The target is the putative RNA polymerase sigma factor RpoS from Gammaproteobacteria, possibly a single domain of it: MIHWLEELNPKQKEVLARRFGLLGYEPSTLEEVGREIGLTRERVRQIQVEGLRRLREILIKQGLNMENLFNVEED

The starting binder is a nanobody: QVQLVESGGGLVQPGGSLRLSCAASGFVSLYLAVGWYRQAPGKQRELVARFDIFSGINYADSVKGRFTISGDNAKNTVYLQMNSLKPEDTAVYYCNARVILSIDSGTEHDYWGQGTQVTVSS

A model of the two together, with the target as the first chain:
């Protein structure tokens, strides 16, 4: 596990991992994730957006490196 | 619209080297993963090397120590340096990227290149 993931809160991490098939999960739809963790599809979508924005901020702060290929141009 | 274009494949003798390139074009908000897969005739497509923002760089056991994934963000290009090539490395090599085009939609998309042939033979 890459160390910057510790900057995501546990719910963001779980939602992203389930949606995109990471950290040992199989990929799931927003609706399927909601059923698994007891949230509405819309709430899961909001958590996903918050998590992705946070992840993008973390990657920009870390700079571009080998583990980070193609992520977001710097100003 | 995202496009991935592979290049650098070819015919090489055992023990030789090749460097594959995958040039990406089109706007992407976030790359979740980029990597290389290969498929030999009659076999399933298999992972070769992949960078994943959560798990980092992963290599297939059969290529560890011989292949290296890298990138050049200025050129939006991912590379696969292939050293000490063996006949069993013969396959079509595909570039793959899993991306988020818009963070607000949060919808992931998988993109694949058309592949580049690598043949290792005497």
């Amino acid at each position: 596990m890459i160390h910057w993931l510790e900057e995501l809160n546990p719910k963001q991490k779980e939602v992203l991992a389930r949606r995109f098939g990471l950290l040992g999960y199989e990929p799931s739809t927003l609706e399927e994730v909601g059923r698994e963790i007891g949230l509405t599809r819309e709430r899961v979508r909001q958590i996903q957006v918050e998590g992705l924005r946070r992840l993008r901020e973390i990657l920009i702060k870390q700079g571009l490196n080998m583990e980070n290929l193609f992520n977001v141009e710097e100003d | 619209q995202v496009q991935l274009v592979e290049s650098g494949g070819g015919l090489v003798q055992p023990g030789g080297s090749l460097r594959l390139s995958c040039a990406a074009s089109g706007f992407v908000s976030l790359y979740l993963a980029v990597g290389w897969y290969r498929q030999a005739p009659g076999k399933q497509r298999e992972l070769v090397a992949r960078f994943d923002i959560f798990s980092g760089i992963n290599y297939a056991d059969s290529v560890k120590g011989r292949f290296t994934i890298s990138g050049d963000n200025a050129k939006n290009t991912v590379y696969l340096q292939m050293n000490s090539l063996k006949p069993e490395d013969t396959a079509v090599y595909y570039c793959n990227a899993r991306v988020i085009l818009s963070i607000d939609s949060g919808t992931e998309h998988d993109y694949w290149g058309q592949g580049t042939q690598v043949t290792v033979s005497s």

The site is mostly helical. It offers hydrophobic target residues such as F20, L22, L23, L52, L55 and F70, along with the positively charged R19, R53 and R56. Residues are numbered sequentially along each chain, not by an antibody scheme.

All structures and binding outcomes here are computed, not measured. Each candidate makes one or more changes to the incumbent, the best design so far, and is compared with it.

Q: Consider S to A at position 55 in CDR2, where the serine only grazes target I2. Does it raise, lower, or preserve predicted binding?

A: It preserves it, and the incumbent stays. The alanine rests against target L23, while binder F54 loses a backbone hydrogen bond to target I2. The small gain and loss may cancel.

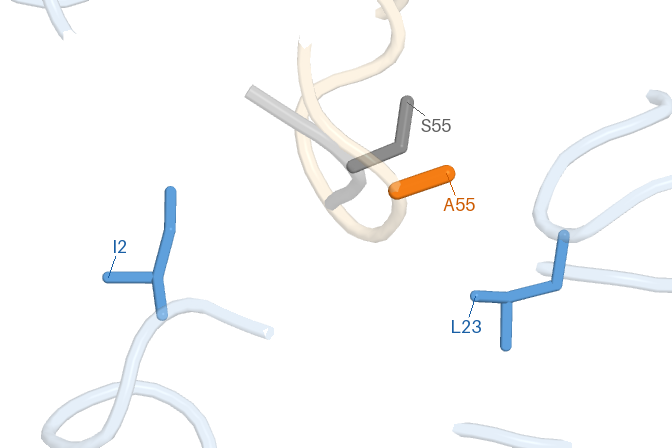
S to A at position 55 near target I2 and L23, with the old side chain gray, the new one orange and the target blue, as in all close-ups. These views use one predicted model apiece and draw its polar contacts as dashes; the text goes by what most predictions agree on, which may be fewer bonds.

Q: Binder L32 in CDR1 lies against target F20, as does E108 in CDR3, which also forms a salt bridge with target R19. In which direction do L to I at position 32 and E to I at position 108 together push predicted binding?

A: Downward, so neither is kept. The complex cannot be modelled with confidence. Isoleucine branches close to the backbone and may fit poorly at either position, but the two effects cannot be separated.

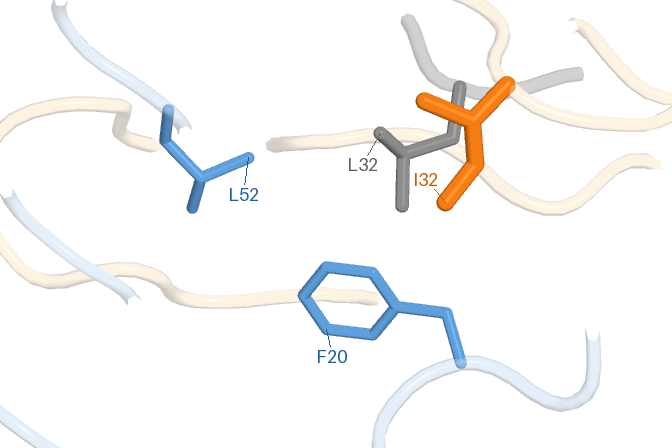
L to I at position 32, with target F20 and L52.

Q: Binder L30 in CDR1 touches target L55. How does L to I at position 30 rate for predicted affinity: positive, negative, or null?

A: Null, most likely, and the leucine stays. Isoleucine reaches target L52 and R56 as well as L55, but touching more residues need not mean a better fit.

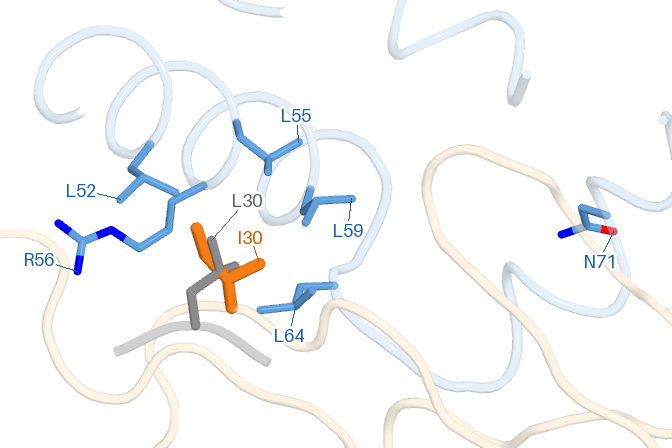
L to I at position 30, with target residues including L52, L55 and R56.

Q: Consider F to Y at position 51 in CDR2, where the ring brushes target I2 and L69. Does it raise, lower, or preserve predicted binding?

A: It preserves it, and the change is dropped. The tyrosine and binder I53 both settle against target L69, while binder F54 loses its backbone hydrogen bond to target I2. The added hydroxyl seems tolerated but finds no evident partner.

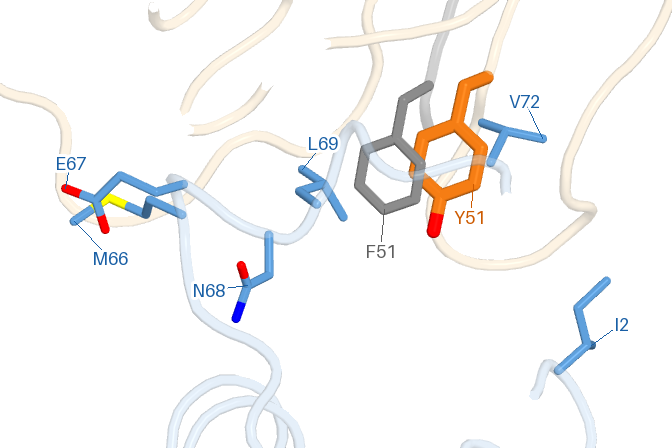
F to Y at position 51, with target residues including I2 and L69.

Q: The backbone of binder G106 in CDR3 hydrogen bonds to target Q48. In which direction does G to H at position 106 push predicted binding?

A: Downward, so the glycine stays. No reliable binding arrangement emerges. Glycine allows close approach and unusual backbone angles, and a histidine ring may deny the loop either.

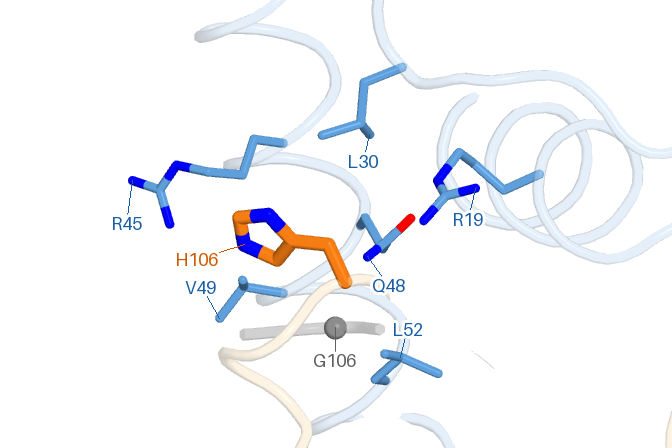
G to H at position 106, with target residues including R45, Q48 and V49.

Q: Binder L32 leans on target F20. Is L to Q at position 32 positive, negative, or null for predicted affinity?

A: Negative, most likely, and it is discarded. The binder's placement becomes uncertain. Glutamine may be long enough to push its polar amide against a hydrophobic surface that offers it no hydrogen bonds.

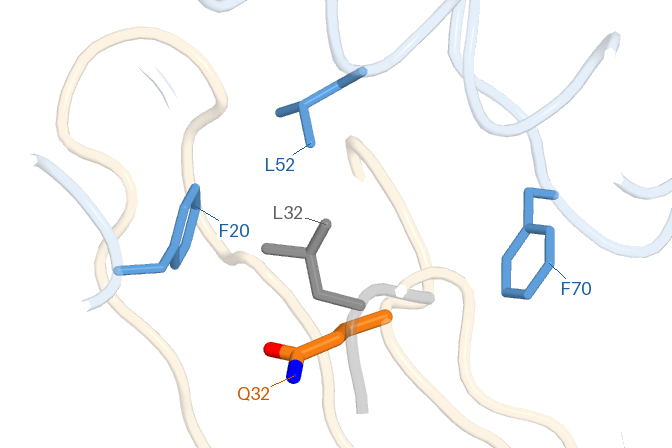
L to Q at position 32, with target F20, L52 and F70.

Q: Consider L to T at position 32, replacing the same leucine beside target F20. Does it raise, lower, or preserve predicted binding?

A: It preserves it, and the incumbent stands. The threonine makes no lasting target contact. Binder F54 picks up target F20 while losing L5, L16 and its hydrogen bond to I2, and the backbone of binder S29 bonds to target R56. A short side chain apparently leaves room for the interface to compensate.

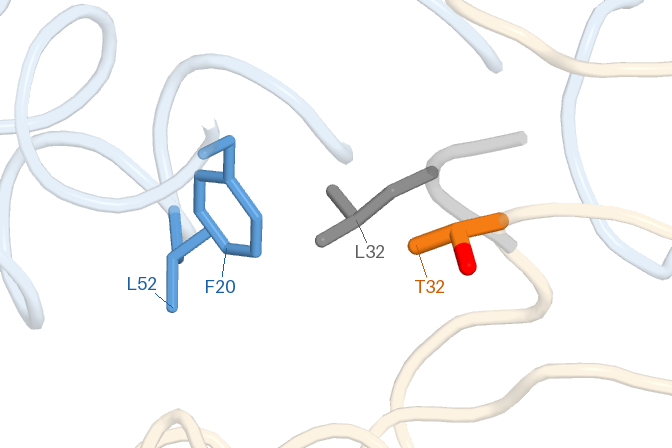
L to T at position 32, with target F20 and L52.

Q: Binder V34 in CDR1 touches target F70, and binder E108 pairs with target R19 while lying against F20. In which direction do V to H at position 34 and E to M at position 108 together push predicted binding?

A: Sharply upward, and this candidate becomes the incumbent. The histidine keeps the contact with target F70, which binder framework residue I69 now joins. The methionine gives up the salt bridge and lies against target F20 and P27. Binder F54 loses its hydrogen bond to target I2.

Histidine can stack with an aromatic ring and flexible methionine can mould around one, so either change, or both, could be responsible. The salt bridge is evidently dispensable in this combination.

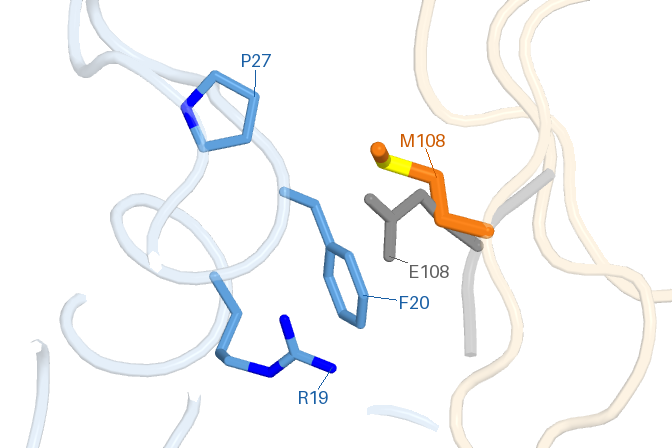
E to M at position 108, with target R19, F20 and P27.

Q: In the new incumbent, binder L32 touches target F20 and L22. How does L to Y at position 32 rate for predicted affinity: positive, negative, or null?

A: Strongly negative, most likely, so the leucine remains. The candidate cannot be placed confidently on the target. Since threonine was tolerated here and glutamine was not, space may be limited, especially for a side chain with a polar tip.

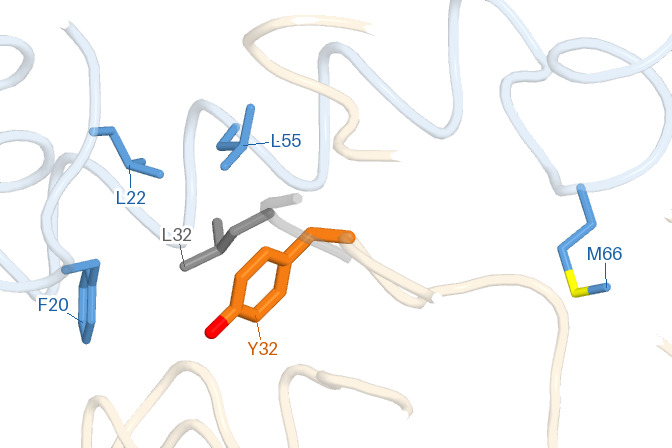
L to Y at position 32, with target F20, L22, L55 and M66.

Q: Consider S to A at position 55 on this incumbent, where the serine sits against target L23. Does it raise, lower, or preserve predicted binding?

A: It raises it, and the change is carried forward. Alanine keeps the contact with target L23, while binder M108 loses target P27. A methyl group plausibly suits a leucine neighbor better than a hydroxyl does. The same change was neutral when the serine lacked this contact, so its value seems to depend on context.

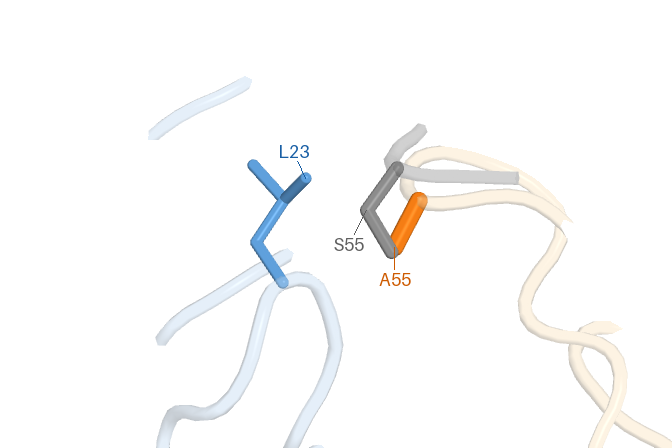
S to A at position 55, with target L23.

Q: Binder N58 in CDR2 has no consistent contact with the target. In which direction does N to T at position 58 push predicted binding?

A: Nowhere; it stays put, as does the incumbent. Threonine also fails to engage the target, which probably explains the indifference.

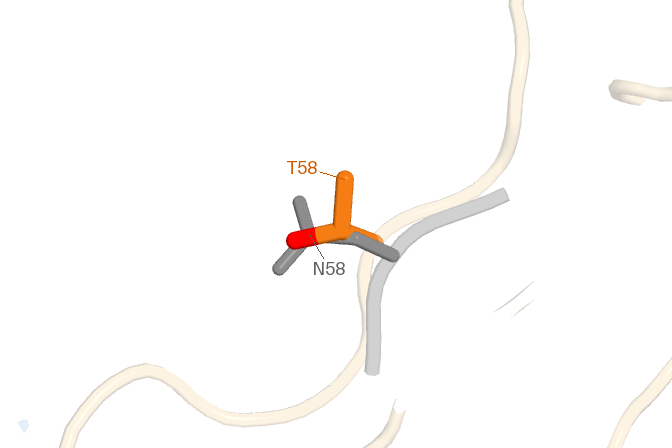
N to T at position 58, with no target residue close enough to draw.

Q: Binder S29 in CDR1 just reaches target R56. Is S to E at position 29 positive, negative, or null for predicted affinity?

A: Positive, most likely, giving a new incumbent. The glutamate forms a salt bridge with target R56, though binder L30 loses target L55. Its greater reach and negative charge probably turn a glancing contact into a useful one.

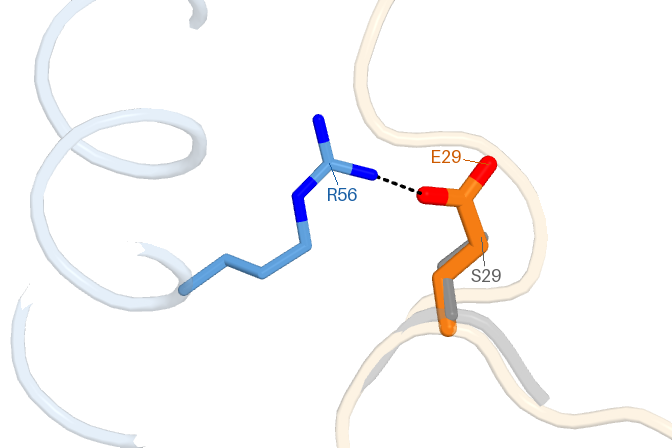
S to E at position 29, with target R56.

Q: Consider N to T at position 58 with E29 in place, the asparagine still having no stable target contact. Does it raise, lower, or preserve predicted binding?

A: It preserves it, and again it is not kept. The threonine finds no regular partner either, suggesting that this position lies outside the working interface.

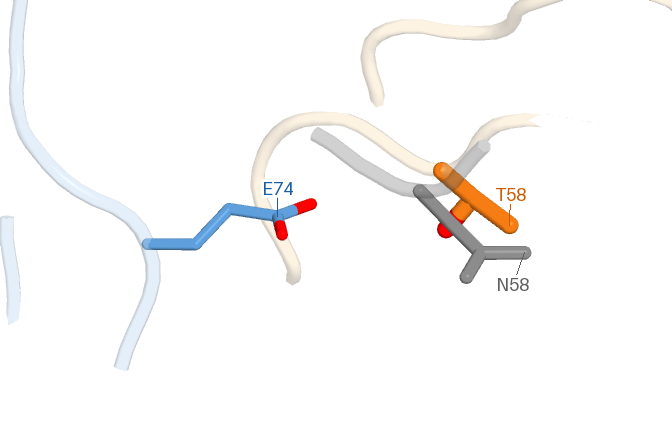
N to T at position 58, with target E74.

Q: Binder F54 in CDR2 nestles among target W4, L5, L8, K13, L16, A17, L22 and L23. In which direction does F to L at position 54 push predicted binding?

A: Nowhere to speak of, and the phenylalanine stays. Leucine retains only target K13, A17, L22 and L23, and binder I69 loses target F70. The thinner contacts do not explain the even result, but this pocket seems to accept a hydrophobic side chain without a ring.

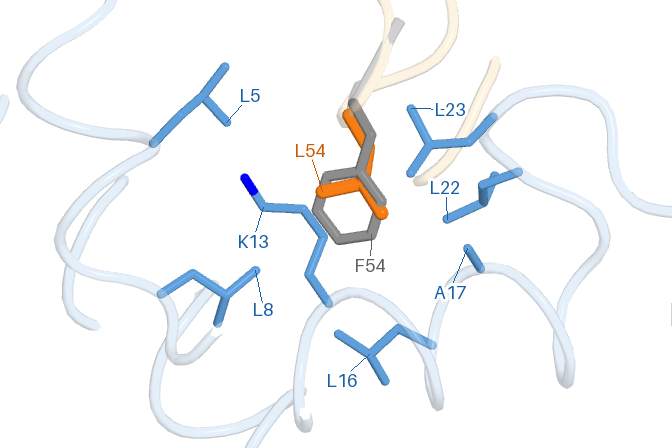
F to L at position 54, with target L5, L8, K13, L16, A17, L22 and L23.

Q: Binder I100 in CDR3 touches both target F20 and L52. How does I to L at position 100 rate for predicted affinity: positive, negative, or null?

A: Negative, most likely, so it is set aside. Leucine keeps target F20 but loses L52. Elsewhere, binder L30 leaves target R56, binder I53 trades target L59 for L22, and binder N73 engages target E67 as the like-charged binder D72 moves away from it. Isoleucine and leucine are equal in size, so the position of the branch probably matters.

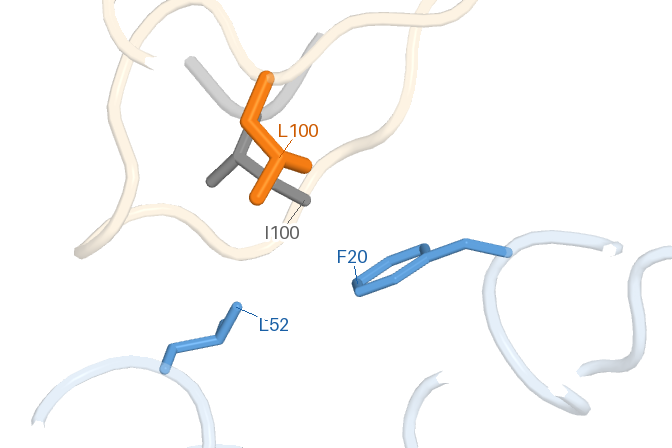
I to L at position 100, with target F20 and L52.

Q: Consider Y to N at position 59 in CDR2, where the tyrosine makes no persistent target contact. Does it raise, lower, or preserve predicted binding?

A: It preserves it, and the incumbent holds. The asparagine is likewise unengaged, so the ring was probably contributing little. Binder H34 regains contact with target F70, to no evident benefit.

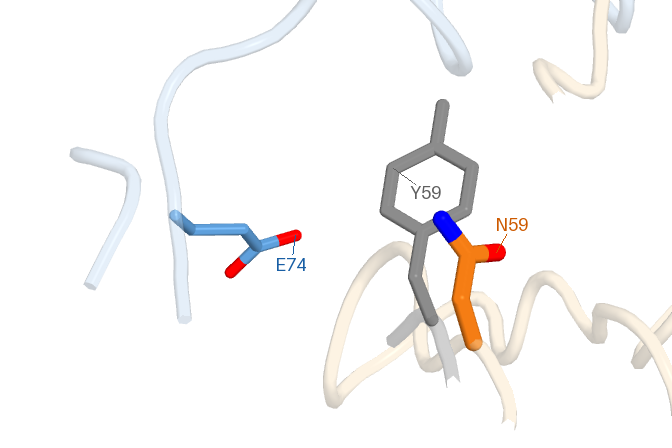
Y to N at position 59, with target E74.

Q: Binder F54 occupies the pocket lined by target W4, L5, L8, K13, L16, A17, L22 and L23. In which direction does F to K at position 54 push predicted binding?

A: Steeply downward, and it is rejected. No trustworthy model of the complex results. Unlike leucine, lysine would bring a charge into a largely oily pocket, near the like charge of target K13, which is the likely cost.

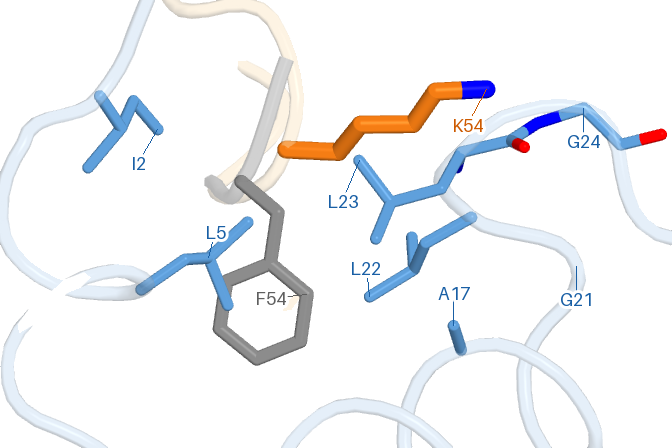
F to K at position 54, with target residues including L5, A17, L22 and L23.

Q: Binder A33 in CDR1 has no regular contact with the target. Is A to I at position 33 positive, negative, or null for predicted affinity?

A: Positive, most likely, and the change is kept. Isoleucine reaches target L22, and binder H34 touches target F70 again. Meanwhile binder L32 loses target L22, binder Y31 loses target M66, and binder R98 loses a hydrogen bond to the backbone of target G21. The larger hydrophobic side chain may cover L22 well enough to outweigh these losses.

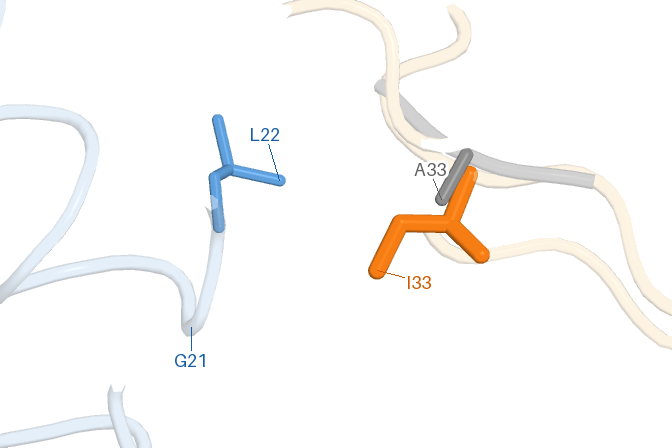
A to I at position 33, with target G21 and L22.

That candidate is the best overall, with a confidently modelled interface and predicted binding far better than the start's. It carries S to E at position 29, A to I at 33, V to H at 34, S to A at 55 and E to M at 108.

Its sequence is: QVQLVESGGGLVQPGGSLRLSCAASGFVELYLIHGWYRQAPGKQRELVARFDIFAGINYADSVKGRFTISGDNAKNTVYLQMNSLKPEDTAVYYCNARVILSIDSGTMHDYWGQGTQVTVSS

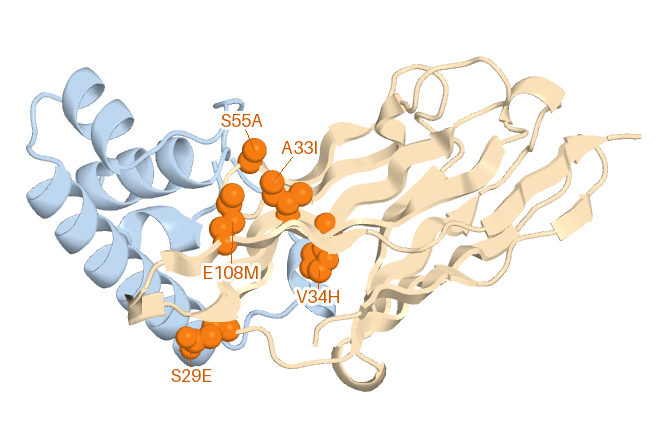
The whole final complex, with the target pale blue, the binder pale orange and the side chains that differ from the start as orange spheres.

Against this target, the predictions favor well-fitted hydrophobic side chains supported by acidic ones. Binder position 54 wants phenylalanine or leucine for the pocket around target L16, L22 and L23. Isoleucine at binder 33 and alanine at 55 cover target L22 and L23, and isoleucine at 100 spans target F20 and L52. Histidine at binder 34, on target F70, and methionine at 108, on target F20, are favored as a pair.

Glutamate at binder 29 suits target R56. Binder D104 pairs with target R53 and binder I103 lies along the same helix, though neither was varied.

The predictions argue against lysine at binder 54, glutamine or tyrosine in place of leucine at 32, isoleucine at 32 and 108 together, leucine at 100, and histidine in place of glycine at 106. The swaps tried at binder 30, 51, 58 and 59 make little predicted difference.